# Antibody Fv against an HTH domain-containing protein: CDR substitutions and their contacts

The target is an HTH domain-containing protein from Lactobacillaceae, and the binder is an antibody Fv (H: heavy chain, L: light chain), each chain numbered sequentially as shown.

Target sequence: MKNRSTQEKVLLELLTNLDTWVSGDYLARKFQVSRETIWKAINNLKNKRDYPIASRKKRGYMLHTAPY

Starting Fv: VH: QVQLVQSGAEVKKPGSSVKVSCKASGGTFRVYLDGWVRQAPGQGLEWVGSVIPVIDITNYARKFQGRVTITADKSSNIAYMELTSLRFEDTAVYYCARMKIPNKGNGGDGERFGLDVWGQGTTVTVSS VL: QSALTQPPSASGSPGQSVTISCTGTYNDVVDLDYISWYQQHAGKVPKLMIFEVSKRPSGVPDRFSGSKSGNTASLTVSGLQAEDEADYYCSSFNFMLLLMVFGGGTKLTVL

Every structure here, and every gain, loss or neutral result, is a computational estimate, not a measurement.

## Heavy CDR3 and CDR2

Round 1 makes one substitution in CDR-H3, H:Glu111 to Ser. Predicted binding is improved, and the serine version becomes the reference. The contacts don't say why: neither the glutamate nor the serine has a steady contact with the target. What changes is that a negative charge gives way to a small, neutral, polar side chain.

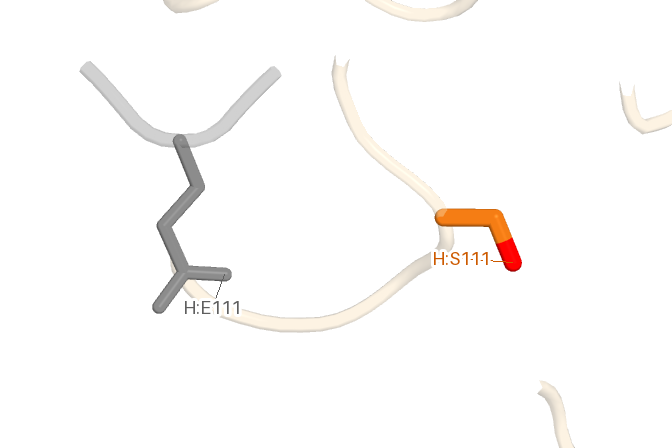
Close-up of H:Glu111 to Ser, old side chain gray and new one orange, with the old binder laid onto the new pose; no target residue, which would be blue, is close enough to be drawn. Throughout, dashed lines are the polar contacts of just the one model drawn; the text goes by what most predictions agree on, which may be fewer bonds.

Round 2 pairs H:Ile55 to Val in CDR-H2 with H:Pro102 to Arg in CDR-H3. Predicted binding is reduced, so the reference stays. H:Ile55 packs against target Tyr51, Pro52 and Leu63; valine keeps Tyr51 and Leu63 but loses Pro52. H:Pro102 rests on target Leu12, while the arginine finds no steady partner, perhaps because a charged side chain gains little from a greasy leucine. The pose also shifts, with new contacts from H:Val31 and H:Asn77 to target Tyr68, so neither substitution can be blamed alone.

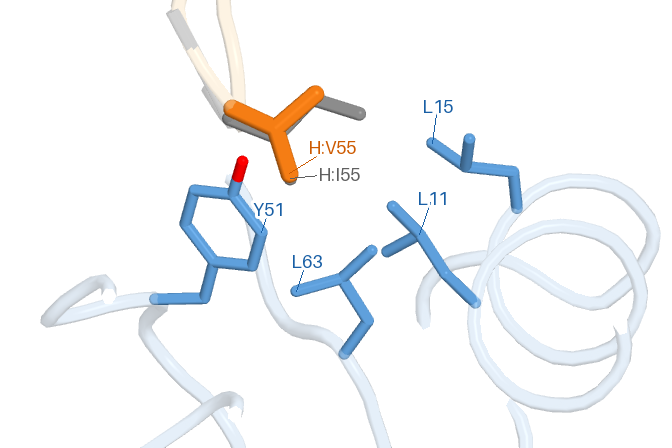
Close-up of H:Ile55 to Val, the old binder laid onto the new pose, with target Leu11, Leu15, Tyr51 and Leu63.

## Light CDR1 and its neighbours

Round 3 combines H:Ile101 to Glu in CDR-H3 with L:Asp33 to Met in CDR-L1. The predicted effect is strongly negative, and the reference is kept. In the reference, H:Ile101 packs on target Leu15, and L:Asp33 makes only slight contact with target Met1 and Lys2. With both changes, the model no longer settles on a trustworthy pose, so the new contacts can't be read. Placing a charge where isoleucine met leucine is a plausible part of the cost, but the pair isn't separated.

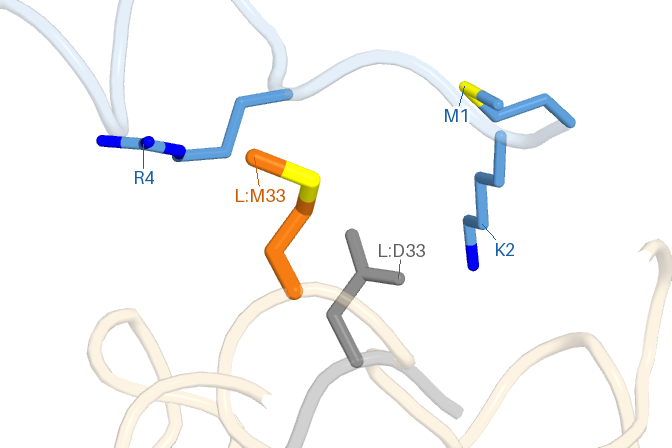
Close-up of L:Asp33 to Met, with target Met1, Lys2 and Arg4.

Round 4 changes L:Asp31 to Ile in CDR-L1 and L:Leu98 to Tyr in CDR-L3. The result is a predicted loss, and the reference doesn't move. On paper the contacts look better. L:Asp31 sits near target Glu8, negative beside negative, and isoleucine removes that repulsion. L:Tyr98 gains both packing and a hydrogen bond with target Tyr51, which the leucine only grazed. The one listed loss is H:Ile57 packing on target Pro52, which hardly seems enough to explain the outcome.

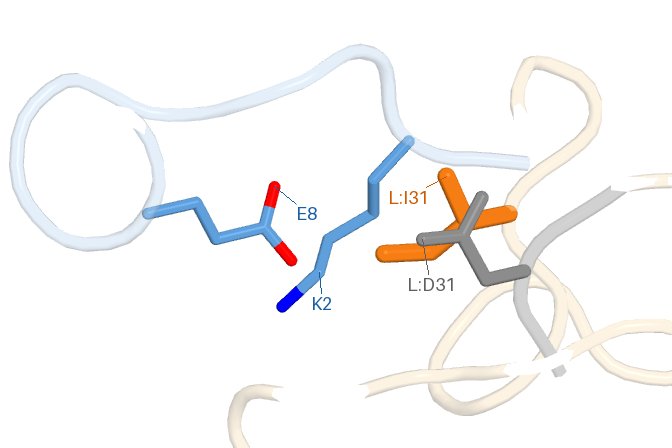
Close-up of L:Asp31 to Ile, with target Lys2 and Glu8.

Round 5 is a single substitution in CDR-L1, L:Tyr34 to His. Predicted binding is reduced, so the tyrosine stays in the reference. L:Tyr34 hydrogen-bonds to target Arg4 and Glu8; the histidine holds no steady contact. The pose shifts too, and CDR-H3 loses H:Ile101 packing on target Leu15 along with the hydrogen bonds from H:Lys104 to target Thr16 and Asn17. Losing the tyrosine's polar contacts probably contributes, though the damage spreads well beyond this residue.

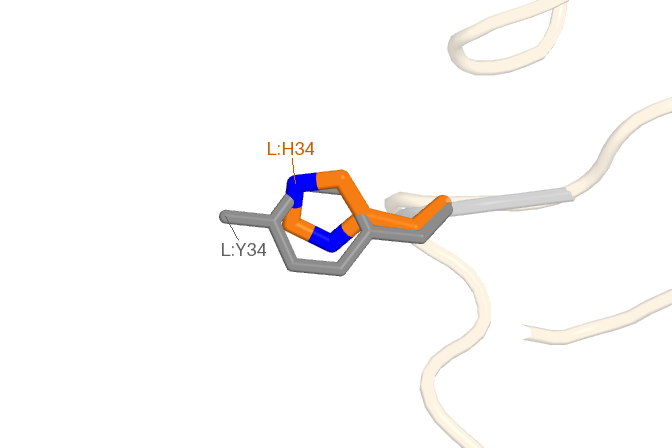
Close-up of L:Tyr34 to His, the old binder laid onto the new pose; no target residue is close enough to be drawn.

## The heavy-chain loops together

Round 6 makes three substitutions, one per heavy CDR: H:Tyr32 to His, H:Ile55 to Val and H:Arg112 to Tyr. Together they give a predicted loss, and the reference remains. H:Val55 keeps all three of isoleucine's partners, target Tyr51, Pro52 and Leu63. H:Tyr112 gains packing and a hydrogen bond with target Glu8, where the arginine had nothing steady. Residue 32 has no steady contact in either form. The pose shifts and the H:Lys104 bond to target Asn17 disappears, but the contacts don't really account for the drop.

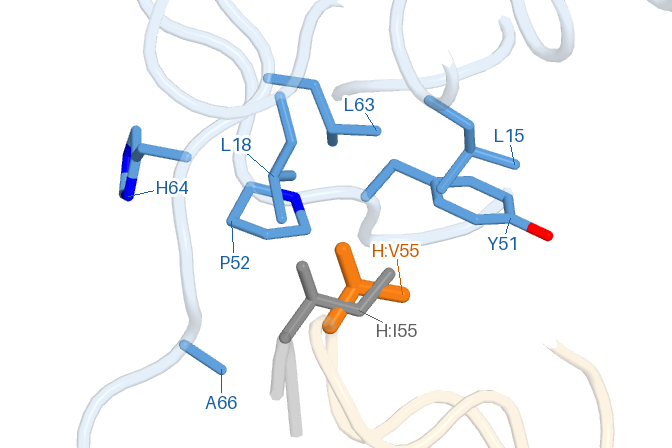
Close-up of H:Ile55 to Val, with target Leu15, Leu18, Tyr51, Pro52, Leu63, His64 and Ala66.

Round 7 tests H:Asn103 to Leu alone, in CDR-H3. The predicted effect is negative, and asparagine stays. Its side chain hydrogen-bonds to the backbone of target Leu15. Leucine can't do that; it packs on target Leu18 instead, while neighbouring H:Pro102 loses its contact with target Leu12. The likely reading is that greasy contact doesn't repay the lost hydrogen bond here.

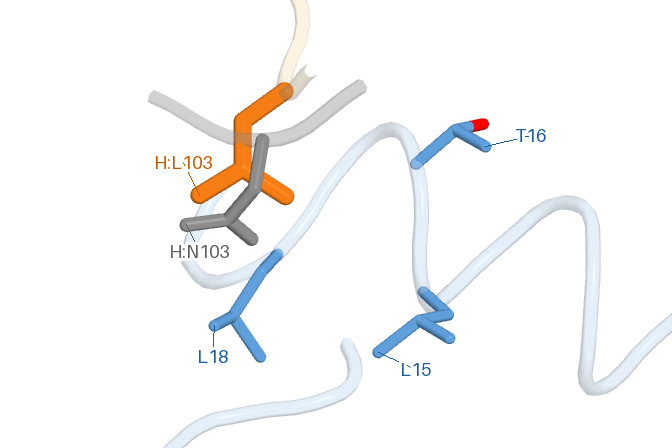
Close-up of H:Asn103 to Leu, the old binder laid onto the new pose, with target Leu15, Thr16 and Leu18.

Round 8 joins H:Lys104 to Leu in CDR-H3 with L:Tyr34 to Met in CDR-L1. Predicted binding is reduced again, and the reference holds. H:Lys104 packs on target Thr16, shares a backbone-to-backbone hydrogen bond with it, and bonds to target Asn17; leucine merely grazes Thr16. L:Met34, like histidine before it, loses the bonds to target Arg4 and Glu8. Two polar residues become greasy ones in a polar setting, which probably hurts, but the round can't divide the loss between them, and the pose shifts as well.

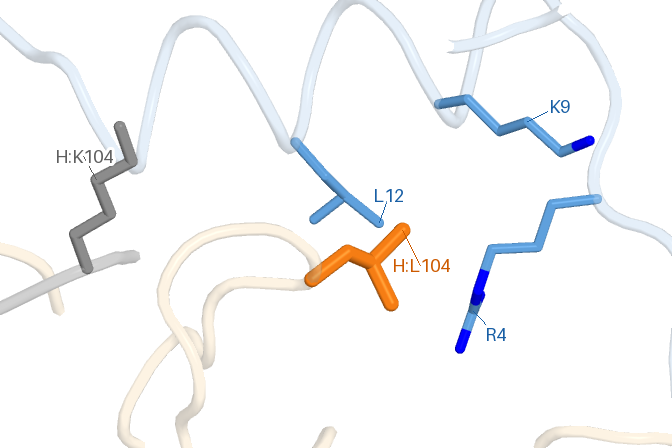
Close-up of H:Lys104 to Leu, the old binder laid onto the new pose, with target Arg4, Lys9 and Leu12.

Round 9 changes two neighbours in CDR-H2, H:Val54 to Lys and H:Ile55 to Val. Predicted binding is improved, and both enter the reference. H:Val54 only brushes target Leu18, Thr65 and Ala66. Lysine packs on Leu18, and its backbone hydrogen-bonds to the backbone of Ala66. H:Val55 again keeps target Tyr51, Pro52 and Leu63. Elsewhere L:Met96 gains contact with target Arg49, while L:Tyr34 loses its bond to target Arg4. Lysine's long carbon chain may suit Leu18, but the pair is credited jointly.

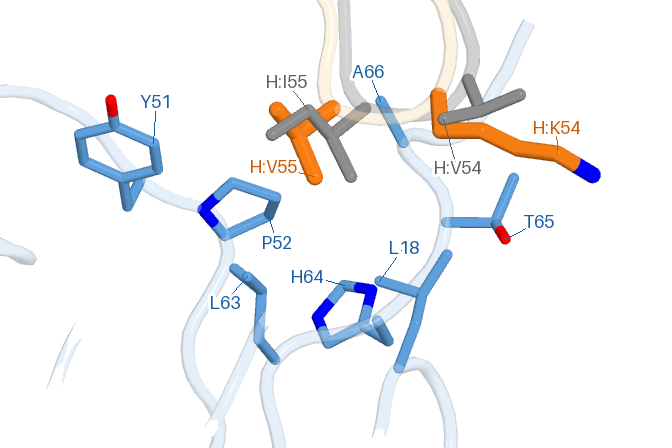
Close-up of H:Ile55 to Val and H:Val54 to Lys, with target Leu18, Tyr51, Pro52, Leu63, His64, Thr65 and Ala66.

Round 10 returns to CDR-H3 with H:Pro102 to Val and H:Arg112 to Tyr. This brings a predicted gain, and the pair is carried forward. H:Arg112 barely reaches target Met1 and Leu12, whereas H:Tyr112 packs on Leu12 and hydrogen-bonds to target Glu8. A tyrosine can do both jobs, which may help. There are costs: H:Pro102 gives up a backbone hydrogen bond to target Thr16, and H:Asn103 loses its bonds to the target backbone at Leu15 and Thr16. In exchange, H:Val31, H:Ile52 and H:Val55 now pack on Leu15. The same tyrosine sat in a losing trio in round 6, so its value depends on its surroundings.

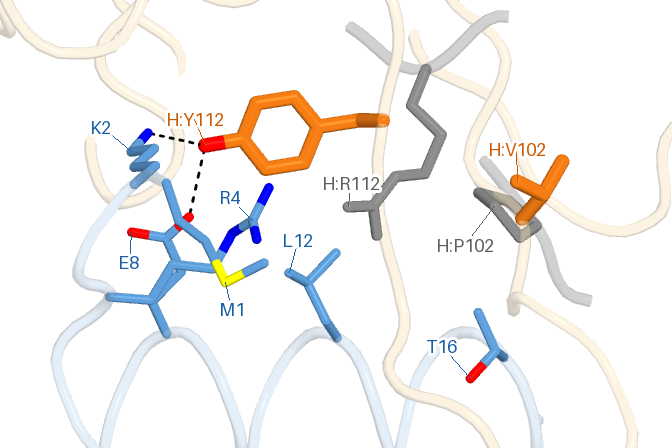
Close-up of H:Arg112 to Tyr and H:Pro102 to Val, with target Met1, Lys2, Arg4, Glu8, Leu12 and Thr16.

Round 11 pairs H:Arg30 to Tyr in CDR-H1 with H:Val102 to Arg in CDR-H3. Predicted binding is reduced; the reference is unchanged. The side chain of H:Arg30 hydrogen-bonds to the backbone of target Leu18, and tyrosine finds no steady contact. Residue 102 only grazes target Thr16 in either form. H:Lys54 also loses its backbone bond to target Ala66. Losing the arginine's hydrogen bond is a reasonable suspect, though not an isolated one.

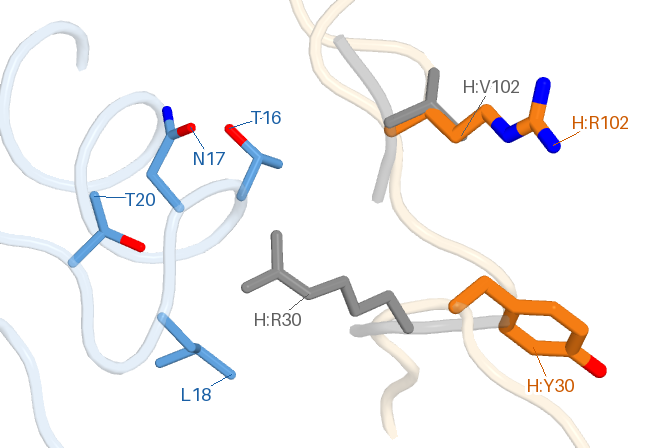
Close-up of H:Arg30 to Tyr and H:Val102 to Arg, with target Thr16, Asn17, Leu18 and Thr20.

## Light CDR1 and CDR3

Round 12 makes three light-chain substitutions: L:Tyr34 to Asn in CDR-L1, plus L:Asn94 to Asp and L:Leu97 to Gln in CDR-L3. Predicted binding is improved, and all three join the reference. By now L:Tyr34 only skims target Lys2 and Arg4, having lost its earlier hydrogen bonds, so there is less to give up than in rounds 5 and 8. L:Asn34 packs on Lys2. Residue 94 touches nothing steadily, and residue 97 only grazes target Arg49. H:Ser111 gains a hydrogen bond to Arg4, while L:Glu52 loses its salt bridge there. Added polarity near a basic patch may help, but no single change earns the credit.

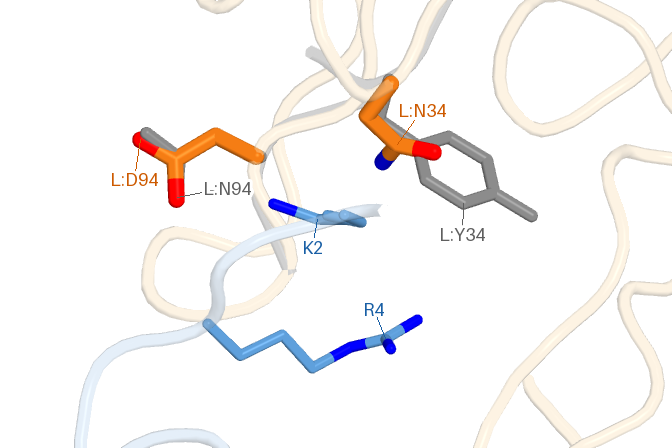
Close-up of L:Tyr34 to Asn and L:Asn94 to Asp, with target Lys2 and Arg4.

## The CDR-H3 glycines, CDR-H2 and L:Phe95

Round 13 combines H:Ile52 to Thr in CDR-H2 with H:Gly107 to Tyr in CDR-H3. The predicted loss is large, and the reference stays. H:Gly107 makes a backbone hydrogen bond to target Lys30; tyrosine only grazes that lysine. H:Ile52's light touch on target Leu15 and Tyr51 also vanishes with threonine. A bulky side chain in place of glycine may disturb the loop, but both changes are in play.

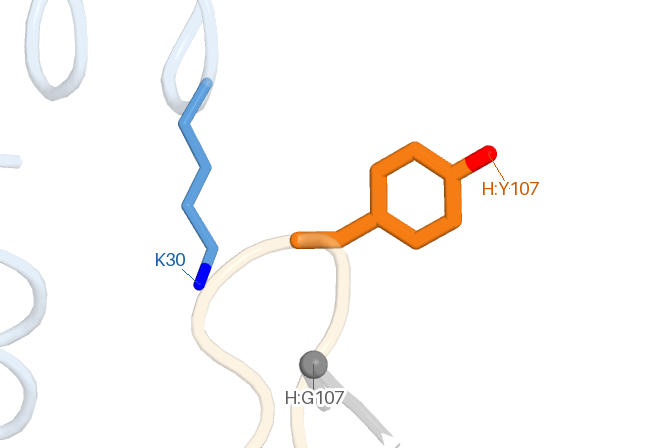
Close-up of H:Gly107 to Tyr, the old binder laid onto the new pose, with target Lys30.

Round 14 tries H:Gly107 to Tyr again, now with L:Phe95 to Trp in CDR-L3. Predicted binding is once more greatly reduced, and neither is kept. The backbone bonds to target Lys30 from H:Gly107 and H:Gly108 are both lost. L:Phe95 packs on target Glu8, Leu11, Leu12 and Leu15; the larger tryptophan keeps only Glu8 and Leu12. The pose shifts, perhaps because the extra bulk is hard to fit.

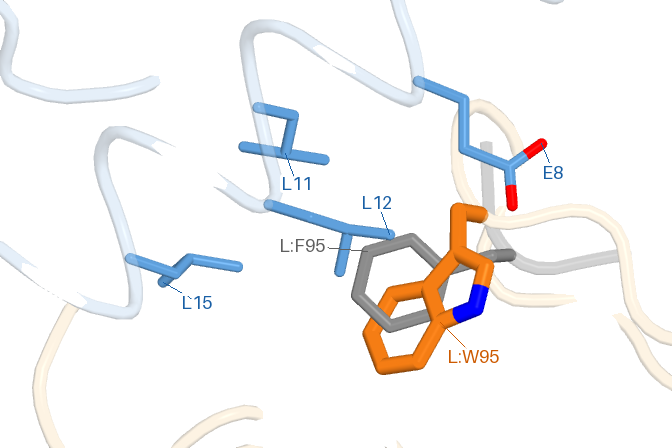
Close-up of L:Phe95 to Trp, with target Glu8, Leu11, Leu12 and Leu15.

Round 15 puts greasy residues at two heavy-chain positions, H:Lys54 to Phe and H:Asn103 to Ile. The predicted effect is strongly negative, and the reference is retained. Hydrophobic contact actually grows: H:Phe54 packs on target Leu15, Leu18 and Leu63, and H:Ile103 on Thr16 and Leu18. But the backbone bond to target Ala66 is gone, and the Fv adopts a different pose. More greasy contact evidently doesn't guarantee a better prediction.

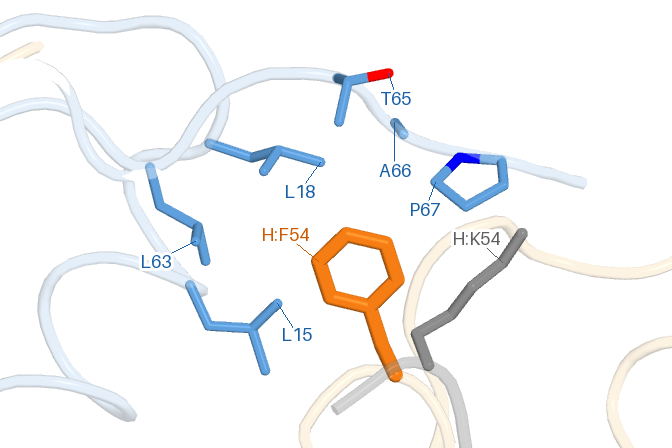
Close-up of H:Lys54 to Phe, the old binder laid onto the new pose, with target Leu15, Leu18, Leu63, Thr65, Ala66 and Pro67.

Round 16 is a lone substitution in CDR-H3, H:Gly108 to Asp. Predicted binding is essentially unchanged, and the reference keeps its glycine. The backbone hydrogen bond to target Lys30 survives, which fits the neutral result. H:Ser111 does lose its bond to target Arg4, apparently at little cost.

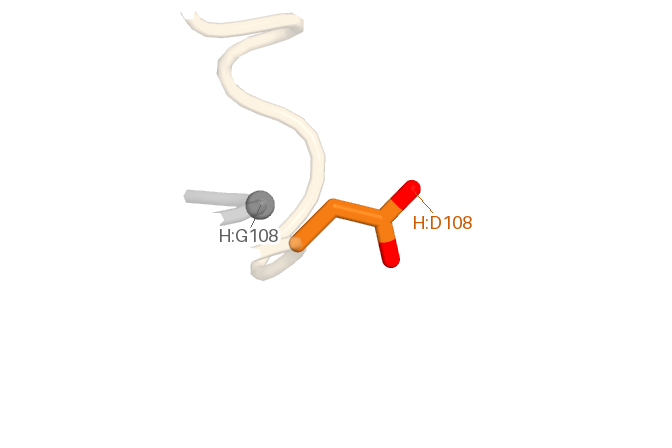
Close-up of H:Gly108 to Asp; no target residue is close enough to be drawn.

Round 17 changes H:Lys54 to Arg, H:Ser111 to Arg and L:Phe95 to Val. A large predicted loss follows, and the reference stands. H:Arg54 reproduces lysine's contacts with target Leu18 and Ala66. H:Arg111 swaps serine's hydrogen bond to target Arg4 for a slight touch on Leu12. L:Val95 keeps target Glu8 and Leu11 but drops Leu12 and Leu15, as a smaller side chain might. L:Asp31 also loses its salt bridge with target Lys2. The contacts point away from residue 54, without proving it harmless.

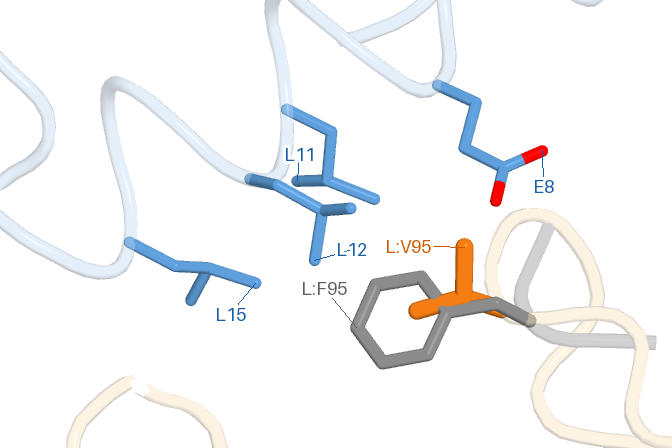
Close-up of L:Phe95 to Val, with target Glu8, Leu11, Leu12 and Leu15.

Round 18 combines H:Arg30 to Lys in CDR-H1 with H:Gly108 to Val in CDR-H3. It gives a predicted loss, and the reference is kept. Lysine retains the positive charge but not the hydrogen bond to the backbone of target Leu18. Valine loses the backbone bond to target Lys30 that aspartate preserved. Either loss could matter; the round doesn't separate them.

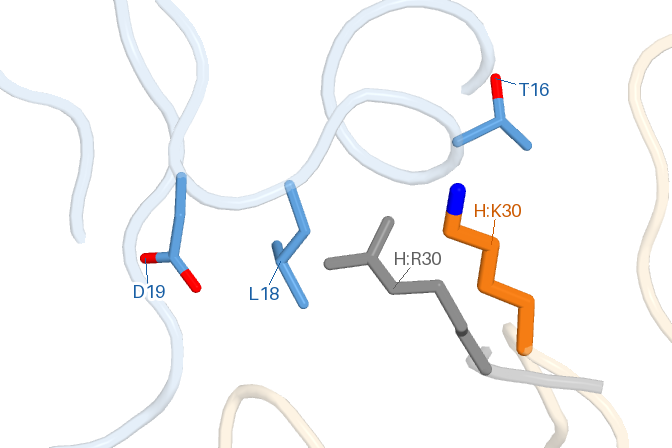
Close-up of H:Arg30 to Lys, with target Thr16, Leu18 and Asp19.

## The final Fv

The best design is the one carried forward from round 12, with a large predicted gain over the starting Fv.

Final Fv: VH: QVQLVQSGAEVKKPGSSVKVSCKASGGTFRVYLDGWVRQAPGQGLEWVGSVIPKVDITNYARKFQGRVTITADKSSNIAYMELTSLRFEDTAVYYCARMKIVNKGNGGDGSYFGLDVWGQGTTVTVSS VL: QSALTQPPSASGSPGQSVTISCTGTYNDVVDLDNISWYQQHAGKVPKLMIFEVSKRPSGVPDRFSGSKSGNTASLTVSGLQAEDEADYYCSSFDFMQLLMVFGGGTKLTVL

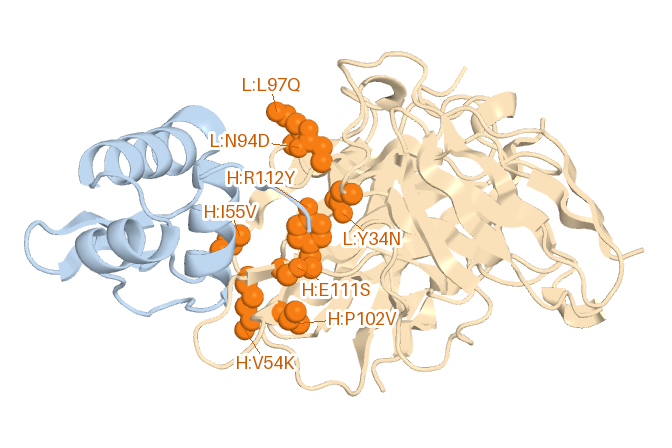
The whole final complex, target in pale blue and binder in pale orange, with the side chains that differ from the start as orange spheres.

## What this target wants from a binder

The predictions favor a greasy core with polar contacts around it. L:Phe95 covers target Leu11, Leu12 and Leu15, and both the larger tryptophan and the smaller valine appear in rounds with large losses. H:Val55 serves target Tyr51, Pro52 and Leu63; it features in losing and winning combinations alike, so it looks acceptable rather than decisive.

Around that core, H:Arg30 is best left alone, since tyrosine and lysine both lose its bond to target Leu18. At H:54, a long, positively charged side chain keeps the contacts with target Leu18 and Ala66, while phenylalanine comes with a changed pose. H:Asn103 should stay polar: leucine alone lowers the prediction, and isoleucine appears in a worse pair. H:Tyr112 can meet target Glu8 and Leu12, given the right neighbours.

At H:107, glycine is the safer choice, as tyrosine loses the backbone bond to target Lys30 both times. H:Gly108 tolerates aspartate, but valine is doubtful. Near target Lys2, L:Asp31 and L:Asn34 suit the positive charge with acidic or polar groups. The main things to avoid are greasy replacements for polar residues that hold hydrogen bonds, bulk at H:Gly107, and judging a substitution by its number of contacts alone. Most of these lessons come from combined changes, so single substitutions would be the natural way to test them.